Walking through candidate binders for a DinB-like domain-containing protein

The target is a DinB-like domain-containing protein, and the sequence used here may be only one domain of it.

Target sequence: MKTTPTSSRMYGFIVLYEMHTDFLLRALDGIAEKDKQKRLDTNANHIAWITGSIVQGRYFLAKSFGINLPSITDELFANNKGIVDDADYPSLEALIRDWKSISPQLQDALTQATDEKLEEKLSMPGMEITLFEMIGFTTYREANCIGQIALWRRLLGYAGMNYM

Starting binder, 80 residues: SDDDDFTDREILMLLREAQEILEEEMRKPGPSGDSREELYQMLQLVQYLIFMMEDGLLTPEEKKEILKGVKQIMFEFDQR

Folding the sequences together gives this model.
């Protein structure tokens, strides 16, 4: 951890955020584009879906901090038909480019978030969470998704992920 | 009730429709600062719920509450 966050509540999440920023790149390293949508006769989400989902997640979280940037993932699930069907997903290279683009800006916003900002409500009729809870879920989900990509590496015959 | 008959796929489709409706409302020149903040809050929660649905992390009771909230969003914005 090189920068002390404004809120002490964010310390662990910033540590994990920095790890996940690097670990996604390591998880995708060496994976051929031709393999990005392989499912090996399972119902599991494929690498392009998983990657696109967490890239989209960072862009969407950034909006809570006034960072409104376009992403190749904006159209990822726009079709109300065939939610998991034969979509042509963005290249891993393009997804990595968007990940690298948003990650420093979102990190700065998360580092500067005050306790008051973290208590902001995200609500719809009948349901409510805090921004802090959303950040926690986003962090968990990134770890889970990177773990799924690491498993896909082995299932597809690639070398395992290098966490060092 | 009729809510008990909705599948996970149908709830996801309704959540994505609500997301699109809210995004369209955000693009309109009418939203003031406070109204725009409220729309952002709903959008962020809808996206969170989409991820939760996709990951299979919601109970049947939570899905019923989601469905009620999504239907209310669609009624408020889509029928006007």
């Amino acid at each position: 951890m090189k920068t002390t966050p404004t809120s002490s509540r964010m310390y662990g999440f910033i540590v994990l955020y920095e790890m996940h920023t690097d670990f996604l790149l390591r998880a995708l390293d060496g994976i051929a584009e031709k393999d990005k949508q392989k499912r090996l006769d399972t119902n599991a989400n494929h690498i392009a879906w998983i990657t696109g989902s967490i890239v989209q997640g960072r862009y969407f979280l950034a909006k809570s901090f006034g960072i409104n940037l376009p992403s190749i993932t904006d159209e990822l699930f726009a079709n109300n038909k065939g939610i998991v069907d034969d979509a042509d997903y963005p290249s891993l290279e393009a997804l990595i480019r968007d990940w690298k683009s948003i990650s420093p800006q979102l990190q700065d916003a998360l580092t500067q978030a005050t306790d008051e900002k973290l208590e902001e409500k995200l609500s719809m009729p009948g349901m409510e969470i805090t921004l802090f809870e959303m950040i926690g879920f986003t962090t968990y989900r990134e770890a889970n998704c990177i773990g799924q990509i690491a498993l896909w590496r082995r299932l597809l015959g690639y070398a395992g992920m290098n966490y060092m | 009730s009729d809510d008990d008959d909705f599948t996970d796929r149908e709830i996801l489709m309704l959540l994505r429709e609500a997301q699109e409706i809210l995004e369209e409302e955000m693009r309109k020149p009418g939203p003031s600062g406070d109204s725009r903040e409220e729309l952002y809050q709903m959008l962020q929660l809808v996206q969170y719920l989409i991820f939760m649905m996709e990951d299979g992390l919601l109970t049947p009771e939570e899905k019923k509450e989601i469905l009620k909230g999504v239907k209310q969003i669609m009624f408020e914005f889509d029928q006007r």

The structures and the outcomes below were all computed, not measured, so any predicted effect on binding could be mistaken.

The first candidate carried two substitutions: lysine in place of Glu54 on the binder's second helix, and phenylalanine in place of Ile66 on its third. It ranked worse than the starting design, which therefore stayed the best design so far. Glu54 had packed against the target's Trp49 and formed a salt bridge with the target's Arg141. Lys54 kept the tryptophan contact but lost the salt bridge, probably because lysine and arginine are both positively charged and repel each other. At position 66, isoleucine had packed on the target's Met127, whereas phenylalanine only grazed Met124. The two changes came together, so their shares of the loss can't be separated.

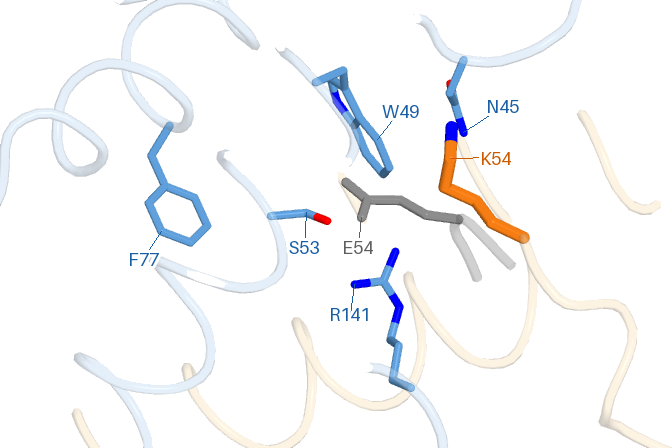
Lysine in place of Glu54, with the old side chain in gray, the new one in orange and target residues including Trp49 and Arg141 in blue. Only one of the repeated predictions is pictured each time, with dashes for its possible hydrogen bonds; only those that persist from model to model count as bonds in the text.

Next came three substitutions on helix 2: histidine in place of Tyr40, glutamine in place of Tyr48 and serine in place of Glu54. This candidate scored level with the best design so far, and the starting design was kept. Tyr40 had packed on the target's Lys63 and hydrogen-bonded to its Asn68; His40 kept only the packing. Tyr48 had rested on the target's Ile129 and Phe137, and Gln48 touched Met134 and Phe137 instead. Ser54 gave up the salt bridge to Arg141 but still met Trp49. Each new side chain kept some of the old packing, which may be why so little changed overall.

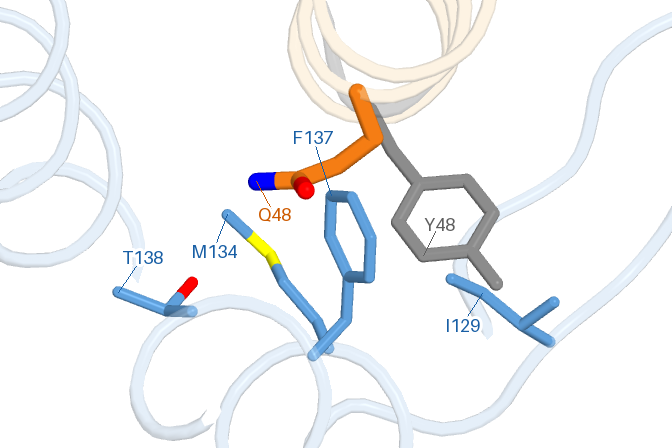
Glutamine in place of Tyr48, near the target's Ile129, Met134 and Phe137.

Another candidate put aspartate in place of Phe51 and isoleucine in place of Met52, neighbors on helix 2. It ranked far worse than the best design so far and was dropped. In the starting design, Phe51 packed on the target's Gly57, Phe137 and Arg141, while Met52 packed on Phe137. With both substitutions, the model could no longer place the binder on the target with confidence, so there are no new contacts to compare. One plausible reason is that aspartate brings a negative charge to a spot where an aromatic ring had sat against Phe137.

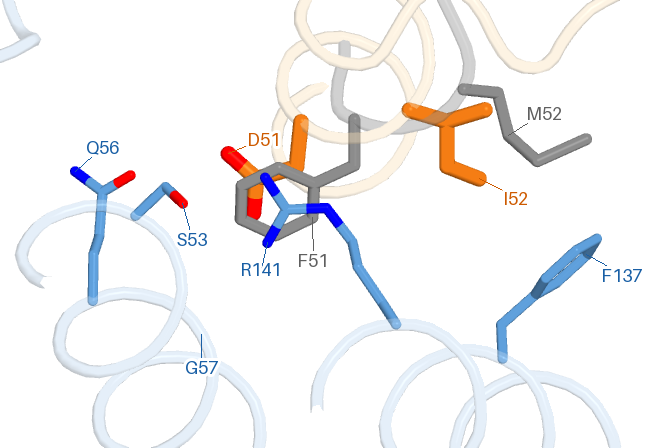
Aspartate in place of Phe51 and isoleucine in place of Met52, with the target's Gly57, Phe137 and Arg141.

The following candidate had methionine in place of Gln44 and lysine in place of Met52, again on helix 2. It scored above the starting design and became the best design so far. Gln44 had hydrogen-bonded to the target's Ser64 and to the backbone of its Phe60, while packing on Phe60, Leu122 and Met134. Met44 lost both hydrogen bonds, kept all the packing and added Leu61. A nonpolar side chain probably suits this greasy group of target residues better than a polar one. Lys52 still packed on Phe137, as Met52 had. The pair was tested together, so the gain belongs to both.

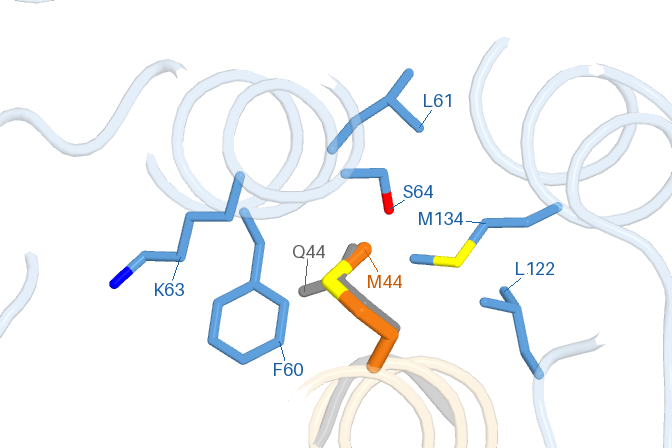
Methionine in place of Gln44, beside the target's Phe60, Leu61, Leu122 and Met134.

Building on Met44 and Lys52, a new candidate took isoleucine in place of Leu45, asparagine in place of Asp55 and valine in place of Ile66. Its rank was far worse, and the best design so far was unchanged. Leu45 had been one of the busiest residues on helix 2, packing on the target's Leu122, Ser123, Met124, Met127 and Ile129. Asp55 had formed a salt bridge with Arg141, and Ile66 had packed on Met127. No trustworthy placement on the target came out of the prediction, so the contacts can't show which of the three changes did the damage. Losing the negative charge opposite Arg141 may have contributed.

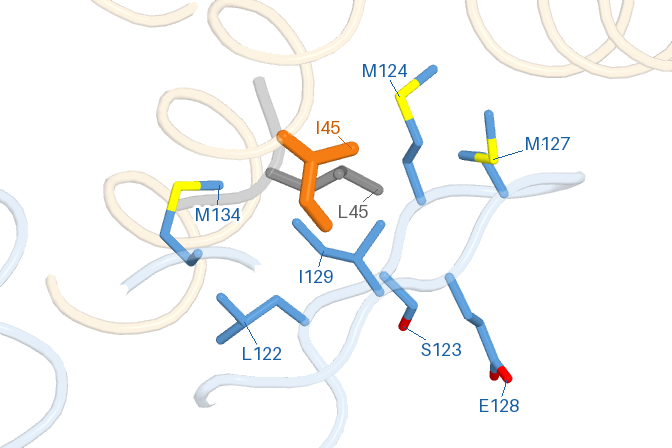
Isoleucine in place of Leu45, among the target's Leu122, Met124, Met127 and Ile129.

Position 40 was then revisited, with histidine in place of Tyr40 and methionine in place of Tyr48. Predicted binding was stronger, and this candidate became the best design so far. In the design it replaced, Tyr40 packed on the target's Ser64 and hydrogen-bonded to that residue's backbone. His40 hydrogen-bonded instead to the backbone of Phe60 and packed on Phe60 and Lys63. Met48 kept all three of tyrosine's neighbors: Ile129, Met134 and Phe137. Nearby, Phe51 gained Trp49 and Phe77 but lost Gly57, and Arg16 and Glu54 each lost a contact. Methionine is nonpolar and so probably at home among those three residues, though the contacts alone don't show why it should improve on tyrosine.

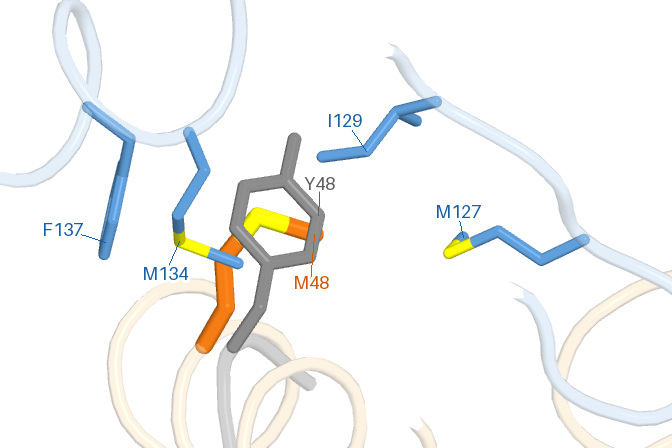
Methionine in place of Tyr48, facing the target's Ile129, Met134 and Phe137.

With His40 and Met48 now in place, one candidate combined serine in place of His40 with arginine in place of Glu54. It fell far below the best design so far and was not carried forward. Ser40 had no lasting contact with the target, so the hydrogen bond to Phe60's backbone and the packing on Phe60 and Lys63 all disappeared. Serine is probably too small to stand in for histidine here. Arg54 packed on Trp49, which Glu54 had only brushed, and the binder's Asp55 gained a salt bridge with the target's Arg141. Even so, Phe51 lost Trp49 and Phe77. Neither substitution can be blamed alone.

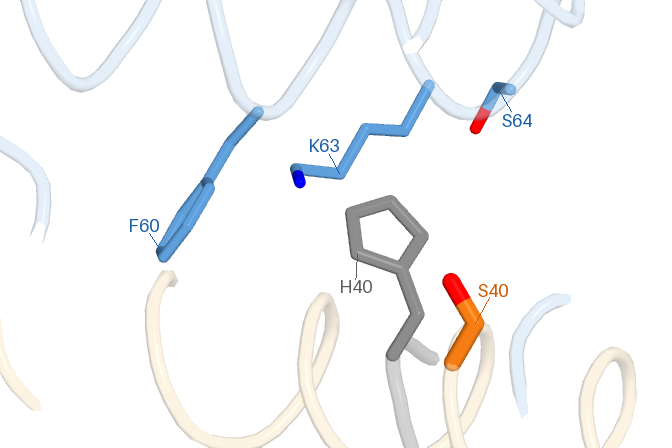
Serine in place of His40, near the target's Phe60, Lys63 and Ser64.

A triple change followed: aspartate in place of Gln41, tryptophan in place of Phe51 and valine in place of Ile66. The outcome was a near tie, and the best design so far stayed as it was. Gln41 had hydrogen-bonded to the backbones of the target's Lys121 and Ser123 and packed on Leu122; Asp41 kept only the packing. Phe51 had touched Trp49, Ser53, Phe77, Phe137 and Arg141, but Trp51 held on to just the last two. Neither version of residue 66 made a lasting contact. Tryptophan is aromatic like phenylalanine, which may explain why the contact with Phe137 survived.

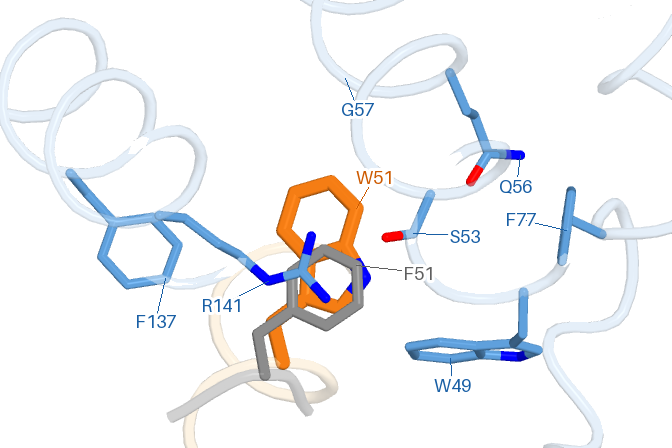
Tryptophan in place of Phe51, with the target's Trp49, Phe77, Phe137 and Arg141.

One candidate placed threonine in place of Glu17 on helix 1 and tryptophan in place of His40 on helix 2. It ranked worse, leaving the best design so far in place. Residue 17 had no lasting contact with the target before or after. Trp40 still packed on Phe60 and Lys63 but lost histidine's hydrogen bond to the backbone of Phe60, which is a likely part of the cost. Phe51 also lost its contact with Phe77.

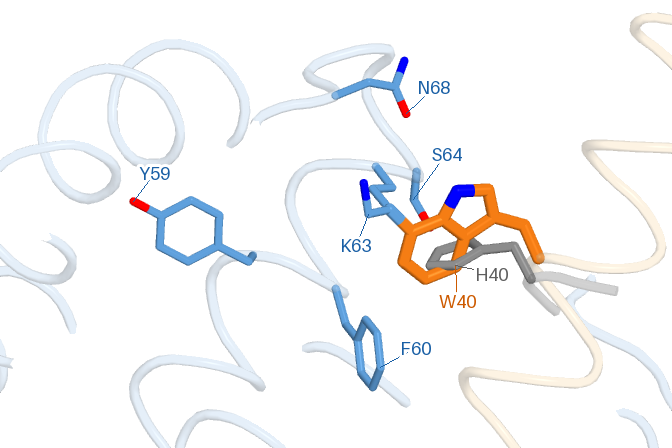
Tryptophan in place of His40, beside the target's Phe60 and Lys63.

Helix 1 changed again in a candidate with isoleucine in place of Arg16, joined by tyrosine in place of Lys52 on helix 2. Predicted binding was far weaker, and the candidate was set aside. Arg16 had packed on the target's Asn80 and Lys81, in a loop, while Ile16 made no lasting contact. Isoleucine is shorter than arginine and may simply not reach. Tyr52 packed on Phe137 just as Lys52 had, so its contacts give no sign of harm, but because the two were tested together it can't be cleared. Phe51 lost Trp49 as well.

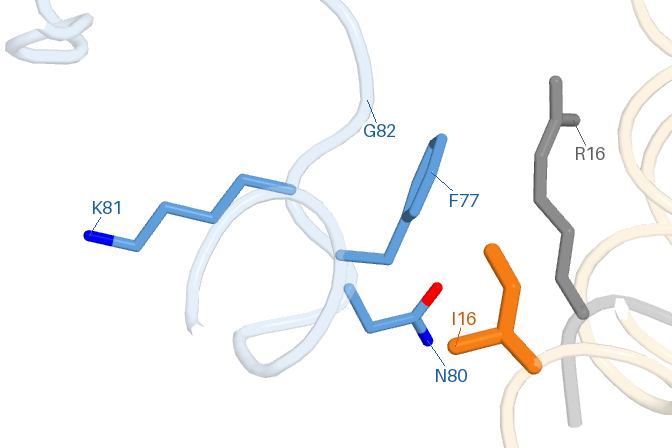
Isoleucine in place of Arg16, near the target's Phe77, Asn80 and Lys81.

Three more substitutions were tried together: threonine in place of Glu23, lysine in place of Glu37 and aspartate in place of Gln41. This candidate ranked better and became the best design so far. Thr23 lost a faint touch on the target's Phe77 and Ala78. Glu37 had made no lasting contact, whereas Lys37 lightly met Glu120 and Lys121. Its positive charge probably suits the negative Glu120. Asp41 again gave up the hydrogen bonds to the backbones of Lys121 and Ser123 and kept Leu122. Which of the three brought the gain is unknown.

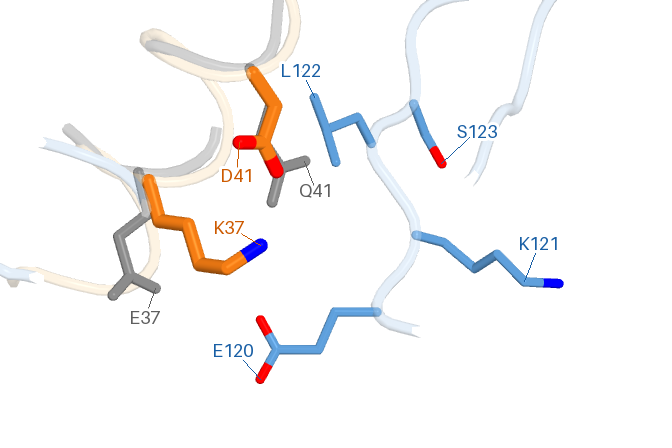
Aspartate in place of Gln41 and lysine in place of Glu37, near the target's Glu120, Lys121 and Leu122.

From that design, a candidate took glutamine in place of Glu54 and valine in place of Ile66. It scored about the same, and the best design so far was kept. Both versions of residue 54 only skimmed Trp49, and residue 66 had no lasting contact either way. Leu45 and Met48 each picked up packing on Met127. Glutamine is close to glutamate in size, so a swap at such a light contact could well matter little.

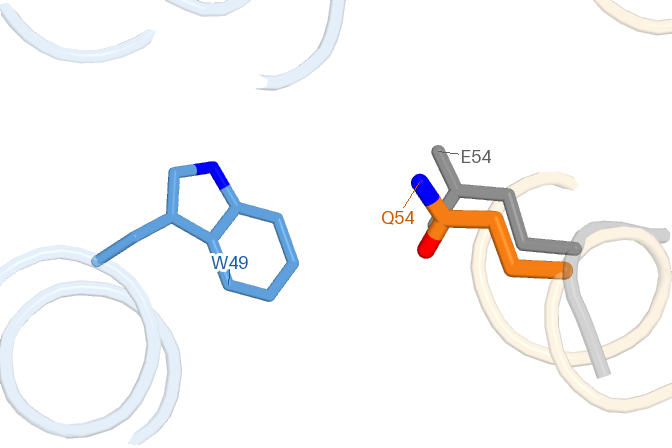
Glutamine in place of Glu54, next to the target's Trp49.

Phenylalanine in place of Leu49 was paired with valine in place of Ile66. This, too, came out level with the best design so far, which did not change. Leu49 had packed on the target's Met124 and Met127, and Phe49 did the same. Both side chains are nonpolar, which fits the lack of any clear difference. Val66 lightly touched the same two methionines.

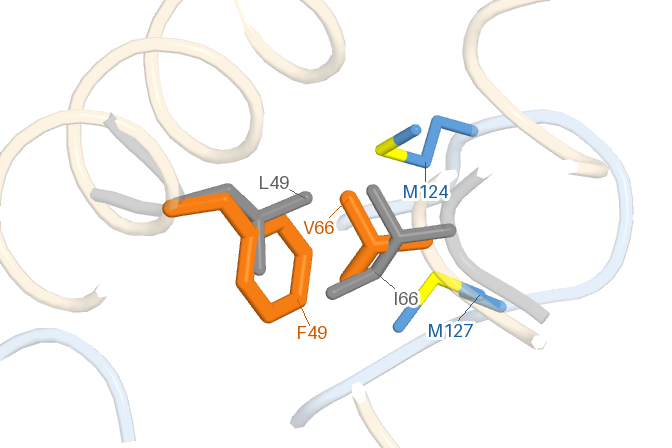
Phenylalanine in place of Leu49 and valine in place of Ile66, with the target's Met124 and Met127.

Another pairing set methionine in place of Leu45 and arginine in place of Leu57, which lies in the loop after helix 2. It ranked worse and was not kept. Met45 held every contact leucine had made, with Leu122, Ser123, Met124 and Ile129, and added Met127 and Glu128. Arg57 lost a faint touch on the target's Tyr140. Val46 gained packing on Met124. On contacts alone the result is unexplained, since more were gained than lost.

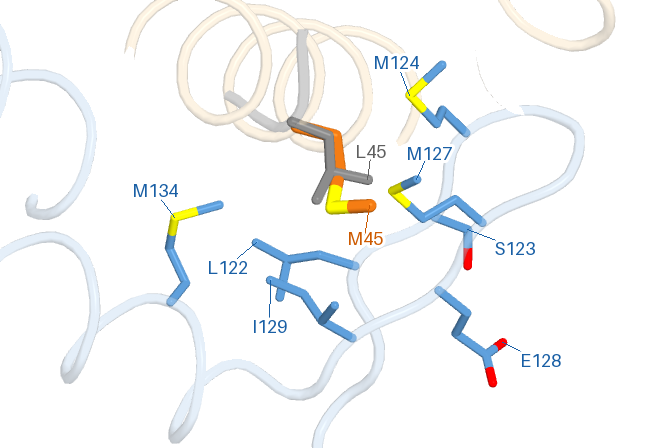
Methionine in place of Leu45, among the target's Leu122, Met124, Met127 and Ile129.

Phenylalanine in place of Glu20 on helix 1 and isoleucine in place of Met42 on helix 2 made up a further candidate. It neither gained nor lost clearly, so the best design so far remained. Phe20 still brushed Ala78 but no longer Asn79. Ile42 packed on Met124 as Met42 had, and since both are nonpolar, the exchange was probably a mild one.

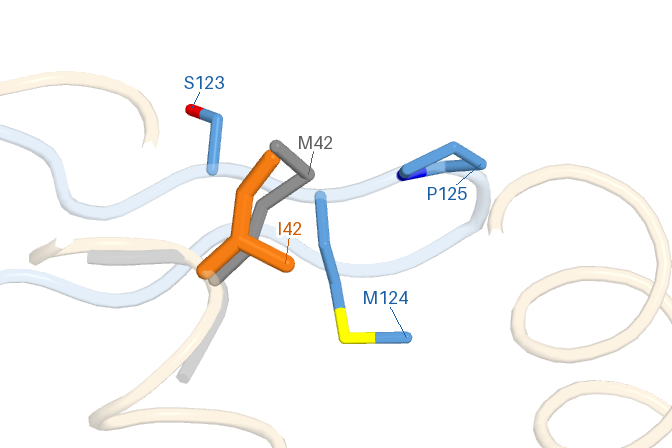
Isoleucine in place of Met42, near the target's Ser123, Met124 and Pro125.

Asparagine in place of Asp55 returned, this time with only valine in place of Ile66. The candidate was on a par with the best design so far and was not carried forward. Asp55 no longer had a lasting contact in this design, and Asn55 just touched the target's Asn144 and Gln148. With no salt bridge left to lose, removing the charge probably cost little. Leu45 gained Met127 and Met134, while Phe51 lost Trp49.

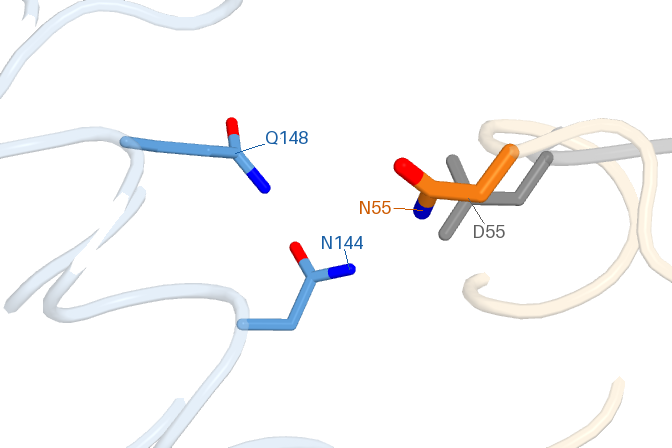
Asparagine in place of Asp55, near the target's Asn144 and Gln148.

The overall best was therefore the design with Thr23, Lys37, His40, Asp41, Met44, Met48 and Lys52. It ranked far better than the starting design, and its placement on the target was predicted with confidence.

Final sequence: SDDDDFTDREILMLLREAQEILTEEMRKPGPSGDSRKELHDMLMLVQMLIFKMEDGLLTPEEKKEILKGVKQIMFEFDQR

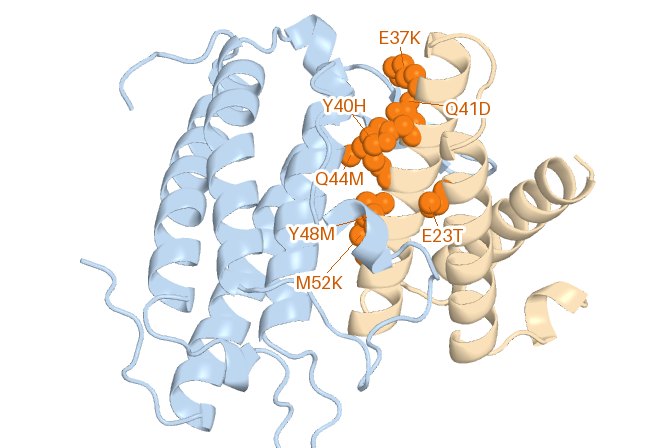
The whole final complex, with the target in pale blue, the binder in pale orange and the side chains that differ from the start as orange spheres.

What the predictions favor for this target is a largely nonpolar face on helix 2. Positions 44, 45, 48 and 49 carry its center, against Phe60, Leu61, Leu122, Met124, Met127, Ile129, Met134 and Phe137. Methionine served at 44 and 48, and leucine at 45, where both alternatives came in candidates that ranked lower, though never alone. Position 49 appeared to accept leucine or phenylalanine. Position 51 seems to want an aromatic side chain near Phe137 and Arg141; aspartate there was part of a candidate that ranked far worse. At position 40, histidine did best, packing on Phe60 and Lys63 while hydrogen-bonding to Phe60's backbone.

Around the edges, charge deserves attention. Arg16 reaches the loop at Asn80, and a lysine at 37 may suit Glu120. Position 54 tolerated neutral side chains, but both candidates with a positive charge there, near Arg141, ranked lower. Hydrogen bonds were not always worth keeping: Met44 and Asp41 each gave some up in designs that improved. Because nearly every lesson comes from substitutions made together, each is best treated as a lead to test one change at a time.